The target was a DsrE/DsrF-like family protein from Ferrimicrobium.

Target sequence: MNSDSPNDSKLEAVIQLDTPDQEAWSQVLQQIENLLLEDESASIEVVCSGRGIDLVRRDTTHLSVELNKLANRGVSFVACNNSLRKRAIAQDALFSYVTIVPSAIGELIRAQRDGKAYLKLT

Starting minibinder sequence: NLEKKIINFLIKIAIKSVKKAESDKEIEKAADSFIKILEKLKIDEKILNDVLEKLMDISKKLSPKDKKKLKKFLNKVFDKLIELMKKNQ

The predicted pose of the binder on its target:
Amino acid sequence: MNSDSPNDSKLEAVIQLDTPDQEAWSQVLQQIENLLLEDESASIEVVCSGRGIDLVRRDTTHLSVELNKLANRGVSFVACNNSLRKRAIAQDALFSYVTIVPSAIGELIRAQRDGKAYLKLT
Amino acid sequence: NLEKKIINFLIKIAIKSVKKAESDKEIEKAADSFIKILEKLKIDEKILNDVLEKLMDISKKLSPKDKKKLKKFLNKVFDKLIELMKKNQ
Repeated sequence: MNSDSPNDSKLEAVIQLDTPDQEAWSQVLQQIENLLLEDESASIEVVCSGRGIDLVRRDTTHLSVELNKLANRGVSFVACNNSLRKRAIAQDALFSYVTIVPSAIGELIRAQRDGKAYLKLT
Repeated sequence: NLEKKIINFLIKIAIKSVKKAESDKEIEKAADSFIKILEKLKIDEKILNDVLEKLMDISKKLSPKDKKKLKKFLNKVFDKLIELMKKNQ
């Protein structure tokens, strides 16, 4: 049962990213671009954990321009604090727009309860 | 230090040209000029990232009108940078 007009619904996604594979990173960001081309108002959250945190670290990513563009368009990048602590990564090593959450799994659960579709594109 | 002076200079130029722009075409011209300045100064990736992040932080604190213009400016700068990176393989 829906409460709104079907054509007024926006796409809402939470994407799990936990891989160090740089080619996978590029493919995920391209798929996010494609989603925004389909629905400019799409609500997209990327939850980084484990080795996927390297995507949003200034010194380990090769995609800083692409990330800045997506963040400027409203894509939310999120990092798991448990992963940061395990890897001894300082929070200020991440781009300034990255938000920190206690755990990736918790954030993925909350996002889905808020109505976001869960995607693991890697 | 010199990196901070360069970063502040680039931020000031971007903000000034964005506030002066009155149309989408003027925003695009401002983005083109900004990229030419980045190339002329041979800005490395570290300084570029700092400037872009600071501009996005500043956009959150601007008036709605200027925020909208700065976001359009940044989007065009990002598009042009990505095009240049793809063209150079």

All structures and effects were computed rather than measured, with each outcome drawn from a comparison of predicted interface scores.

The first design carried the binder mutation Asn1Ser and was level with the starting sequence by the score. Position 1 lay in a loop at the tip of the chain, where neither asparagine nor serine made lasting contact with the target. The starting binder remained the parent sequence, meaning the best so far and the basis for the next mutation.

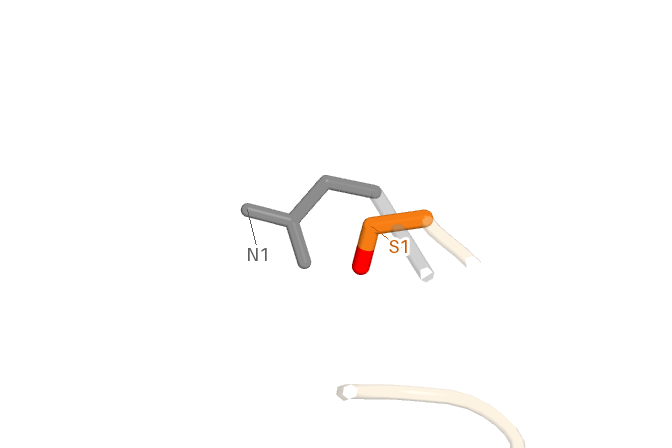
Asn1Ser is shown with the old side chain in gray and the new one in orange; target residues, blue in close-ups, are too distant to appear here. Throughout, dashed lines are the polar contacts of just the one model drawn; the text goes by what most predictions agree on, which may be fewer bonds.

Met56Phe, in helix 3 of the binder, was predicted to improve binding greatly. Methionine had rested against the target's Asn68, Asn72 and Tyr97, whereas phenylalanine lay against Ala71, Asn72 and Tyr97. A broad, rigid ring probably covered this surface better than a flexible chain. Elsewhere, the backbone of binder Leu52 gained a hydrogen bond to target Asn68 and the binder's Glu53 and Lys71 added packing, although its Glu45 lost a hydrogen bond to target Ser64. This design became the parent sequence.

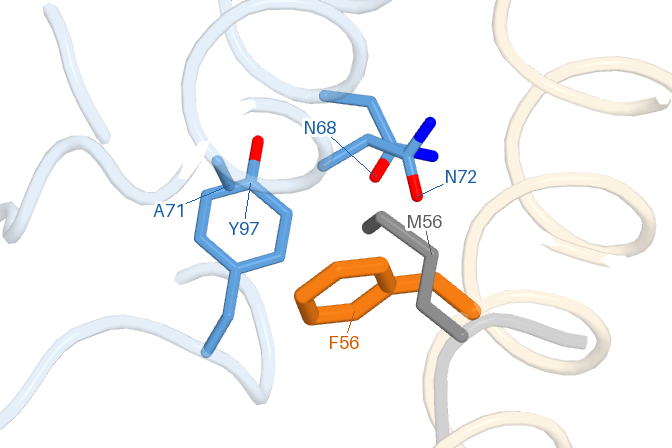
Met56Phe is shown with target residues Asn68, Ala71, Asn72 and Tyr97.

At the same position, Phe56Asn was far inferior to the parent sequence by the score. The small amide still touched target Asn72 but no longer reached Ala71 or Tyr97, which suggested that the site called for a large nonpolar side chain. Phe56 was kept.

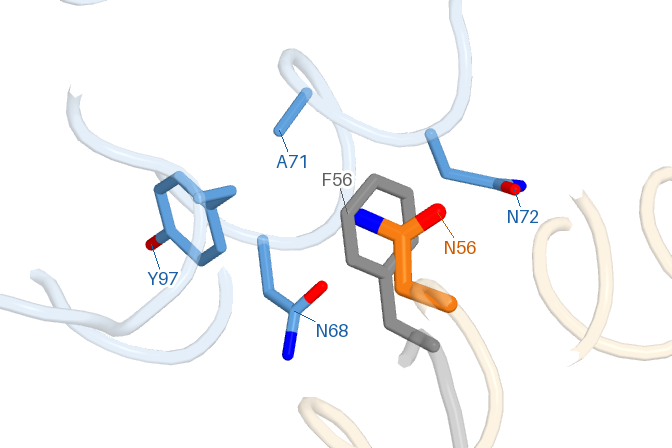
Phe56Asn appears beside the target's Asn68, Ala71, Asn72 and Tyr97.

With Leu74His, in binder helix 4, the prediction was a severe impairment of binding. Leucine had only grazed target Asn72, and the histidine variant could not be placed reliably on the target, so the contacts did not explain the loss. One possibility was that leucine supported the binder's own helix packing in a way that a polar ring could not. The mutation was dropped.

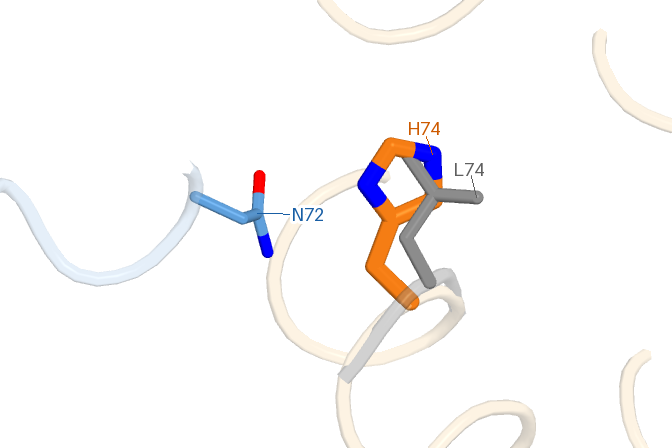
Leu74His is drawn with target Asn72.

Phe56Glu gave a design that was much inferior by the score. Like asparagine, glutamate retained contact with target Asn72 while giving up Ala71 and Tyr97. A longer polar side chain was thus no substitute for the ring, probably because it also lacked a broad nonpolar face. The parent sequence was unchanged.

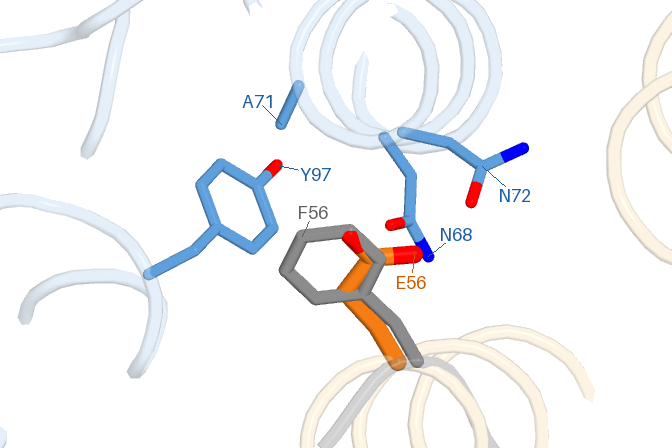
Phe56Glu is shown among target residues Asn68, Ala71, Asn72 and Tyr97.

Asn75Asp, in helix 4, was superior to the parent sequence by the score. Asparagine had made only glancing contact with the target's Lys69, Asn72 and Arg73, while aspartate formed a salt bridge with Arg73. Because the two side chains are nearly identical in shape, the gain most likely came from placing a negative charge beside this basic stretch of the target helix. Asp75 joined Phe56 in the parent sequence.

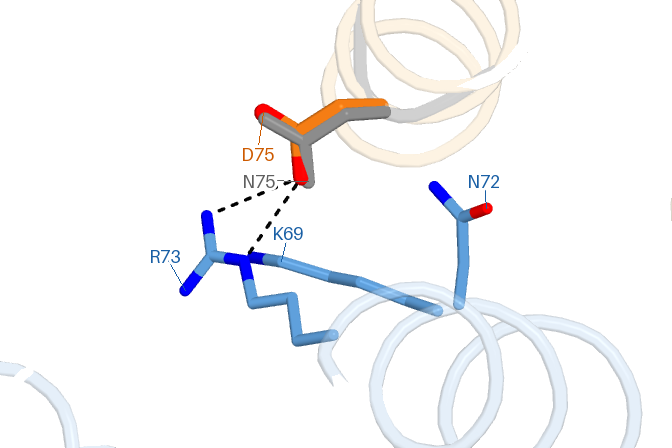
Asn75Asp is shown with the target's Lys69, Asn72 and Arg73.

One helical turn along, Phe78Leu was predicted to impair binding. Phenylalanine had spanned target Val65, Asn68, Lys69 and Asn72, and leucine fell short of Asn72. Packing against that asparagine also shifted from binder Lys71 to Leu74. Hydrophobic character alone seemed insufficient here without the reach of the ring, and Phe78 stayed.

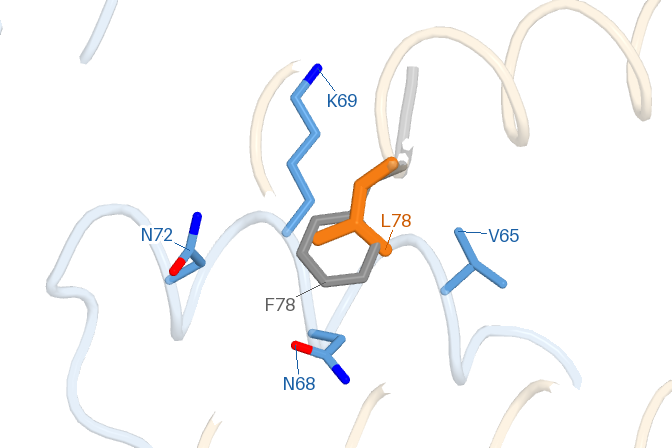
Phe78Leu appears with target residues Val65, Asn68, Lys69 and Asn72.

The neighboring mutation Asp79Asn left predicted binding essentially unchanged. A salt bridge to target Lys69 became a hydrogen bond to the same lysine. In contrast to position 75, a neutral polar partner apparently served about as well as a charged one. With nothing gained, the parent sequence retained Asp79.

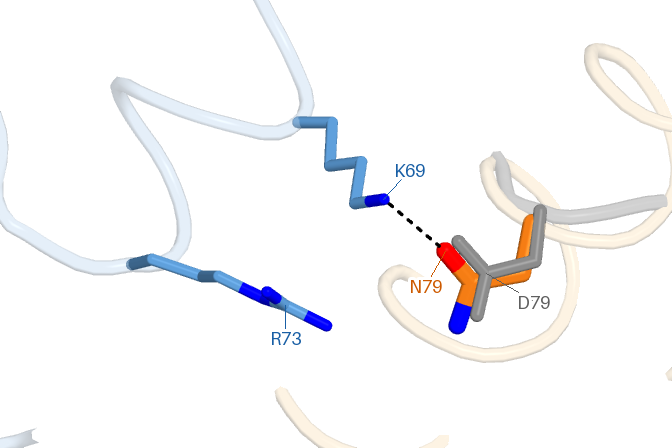
Asp79Asn is drawn with target Lys69 and Arg73.

By the score, Ile82Asp in helix 4 was far inferior. Isoleucine had packed against target Val65 and Glu66. Aspartate lost that packing and brought its negative charge near target Glu33. It did form a salt bridge with target Lys69, but binder Asp79 switched from that lysine to target Arg73. The new pairing probably could not pay for the lost nonpolar contact and the repulsion, and the design was set aside.

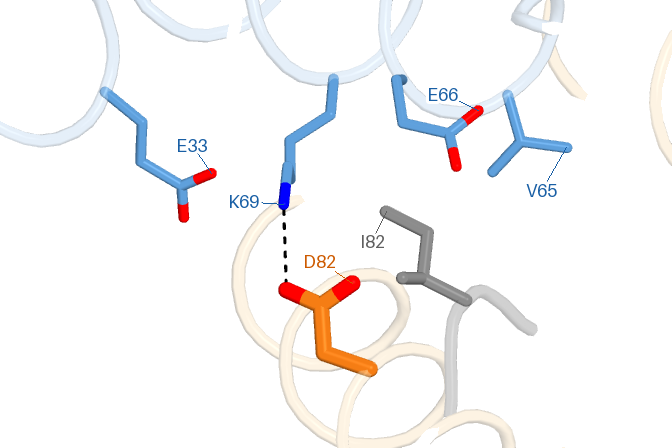
Ile82Asp is shown with the target's Glu33, Val65, Glu66 and Lys69.

Ile82Glu was likewise predicted to impair binding severely. The longer acid lay against target Lys69 and formed a salt bridge with it, but came close to both Glu33 and Glu66 of the target. Binder Phe78 also lost its contact with target Val65. Together, the two acidic variants suggested that a salt bridge has to be weighed against the other charges nearby and the packing it displaces. Ile82 was retained.

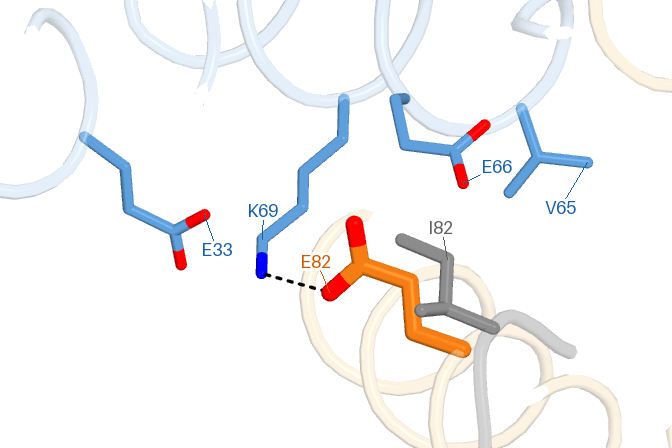
Ile82Glu appears among target residues Glu33, Val65, Glu66 and Lys69.

In helix 3, Asn49Tyr scored about the same as the parent sequence. Asparagine had made a hydrogen bond to target Ser64, and tyrosine instead leaned on Ser64 and Val65. The added packing appeared roughly to balance the lost polar contact, and the mutation was not carried forward.

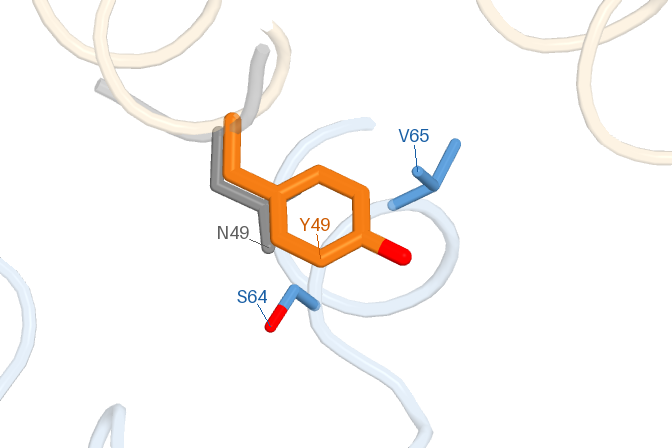
Asn49Tyr is drawn with target Ser64 and Val65.

For Lys71Ile, in helix 4, a large impairment of binding was predicted. Lysine had both packed against target Asn72 and shared hydrogen bonds with it, including bonds involving each residue's backbone. The isoleucine variant yielded no trustworthy binding arrangement, so its contacts could not be read. Its short, branched side chain cannot donate a hydrogen bond, which may have undone this attachment point. Lys71 stayed in place.

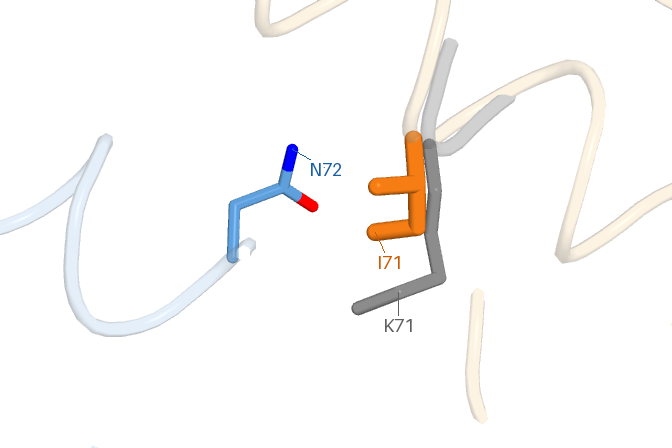
Lys71Ile is shown near target Asn72, with the variant superimposed on the pose of the parent sequence.

The next design combined Leu52Phe in helix 3 with Met85Lys in helix 4 and was superior by the score. At position 52, a backbone hydrogen bond to target Asn68 gave way to packing of the phenylalanine against that residue. At position 85, methionine had touched target Val65, whereas lysine formed a salt bridge with target Glu66 and a hydrogen bond to the backbone of target His62. A positive charge plausibly suited the acidic neighborhood met earlier at position 82.

Other contacts moved too. Binder Glu45 regained its hydrogen bond to target Ser64, and binder Asn49 reached target Asn68 and Phe95. Meanwhile, binder Asp57 lost its hydrogen bond to target Ser96, and the binder's Phe56 and Lys71 each gave up some packing. Neither mutation was tested alone, so the gain could not be assigned to either. Both entered the parent sequence.

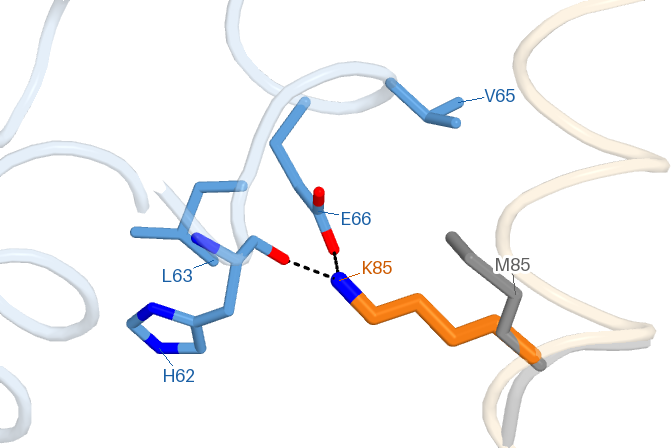
Met85Lys is shown with target residues His62, Leu63, Val65 and Glu66.

Glu53Tyr, in helix 3, was inferior to this new parent sequence by the score. Glutamate had formed a salt bridge with target Arg58, hydrogen-bonded to the side chain and backbone of Ser96, and lain along the target loop from Phe95 to Tyr97. Tyrosine rested on Arg58 and Ser96 without those polar bonds, and binder Asn49 lost its contacts with target Asn68 and Phe95. Aromatic bulk seemed a poor exchange for a well-placed carboxylate, and Glu53 was kept.

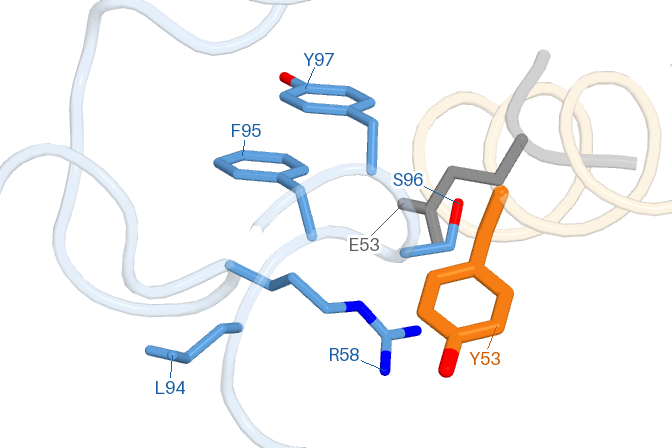
Glu53Tyr appears with the target's Arg58, Leu94, Phe95, Ser96 and Tyr97.

Glu53Val was predicted to impair binding greatly. Valine merely brushed target Ser96, and the salt bridge from binder Asp50 to target Arg58 disappeared along with the one from position 53. Tyrosine had at least offered packing in place of the polar bonds, which may explain why the small valine fared worse. The parent sequence again stood.

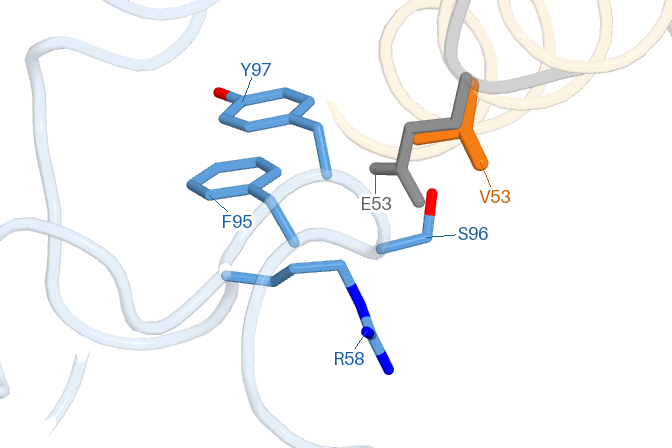
Glu53Val is drawn with target Arg58, Phe95, Ser96 and Tyr97.

Leu74Asn, in helix 4, proved inferior by the score. In this parent sequence leucine sat against target Asn72, and asparagine preserved that contact while adding a hydrogen bond. However, binder Phe56 moved from target Asn68 and Asn72 to Ala71, and binder Asp50 lost its salt bridge with target Arg58. Taken with the histidine result, this suggested that a nonpolar residue at position 74 helped to position the surrounding interface. The mutation was not adopted.

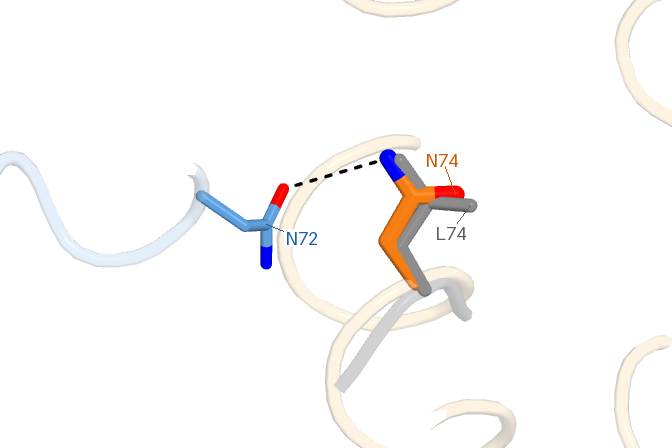
Leu74Asn is shown beside target Asn72.

The best design overall carried Leu52Phe, Met56Phe, Asn75Asp and Met85Lys. It was far superior to the starting binder by the score, and its interface was predicted with confidence.

Final sequence: NLEKKIINFLIKIAIKSVKKAESDKEIEKAADSFIKILEKLKIDEKILNDVFEKLFDISKKLSPKDKKKLKKFLDKVFDKLIELKKKNQ

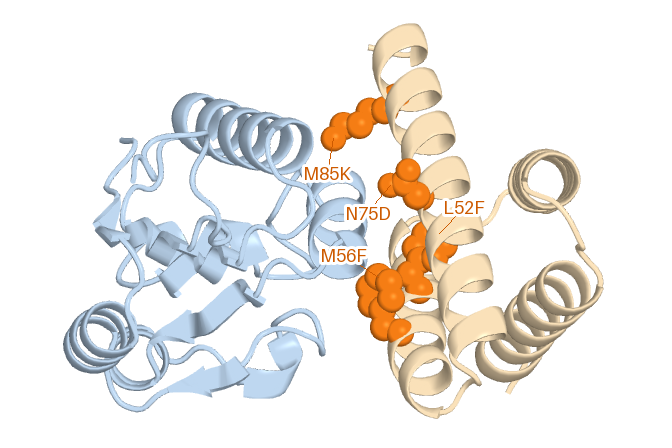
The whole final complex is shown with the target in pale blue, the binder in pale orange and the side chains that differ from the start as orange spheres.

Against this target, the predictions favored a binder whose helices 3 and 4 laid large nonpolar side chains along the target helix from Val65 to Asn72 and onto nearby Tyr97. Phenylalanine was the best residue tried at binder positions 56 and 78, supported by isoleucine at 82 and leucine at 74. Around this center they favored matched polar partners: binder Glu53 for target Arg58 and Ser96, binder Lys71 for target Asn72, and binder Asp75 for target Arg73. Binder Phe52 and Lys85, facing target Asn68 and Glu66 respectively, were favored as a pair. Positions 1, 49 and 79 each tolerated the one substitution tried.

The predictions disfavored polar replacements at binder positions 56 and 74, a smaller side chain at 78, an acid at 82 near the target's Glu33 and Glu66, and the exchange of Glu53 or Lys71 for a more hydrophobic residue. A new hydrogen bond or salt bridge tended not to be rewarded when it disturbed the central packing.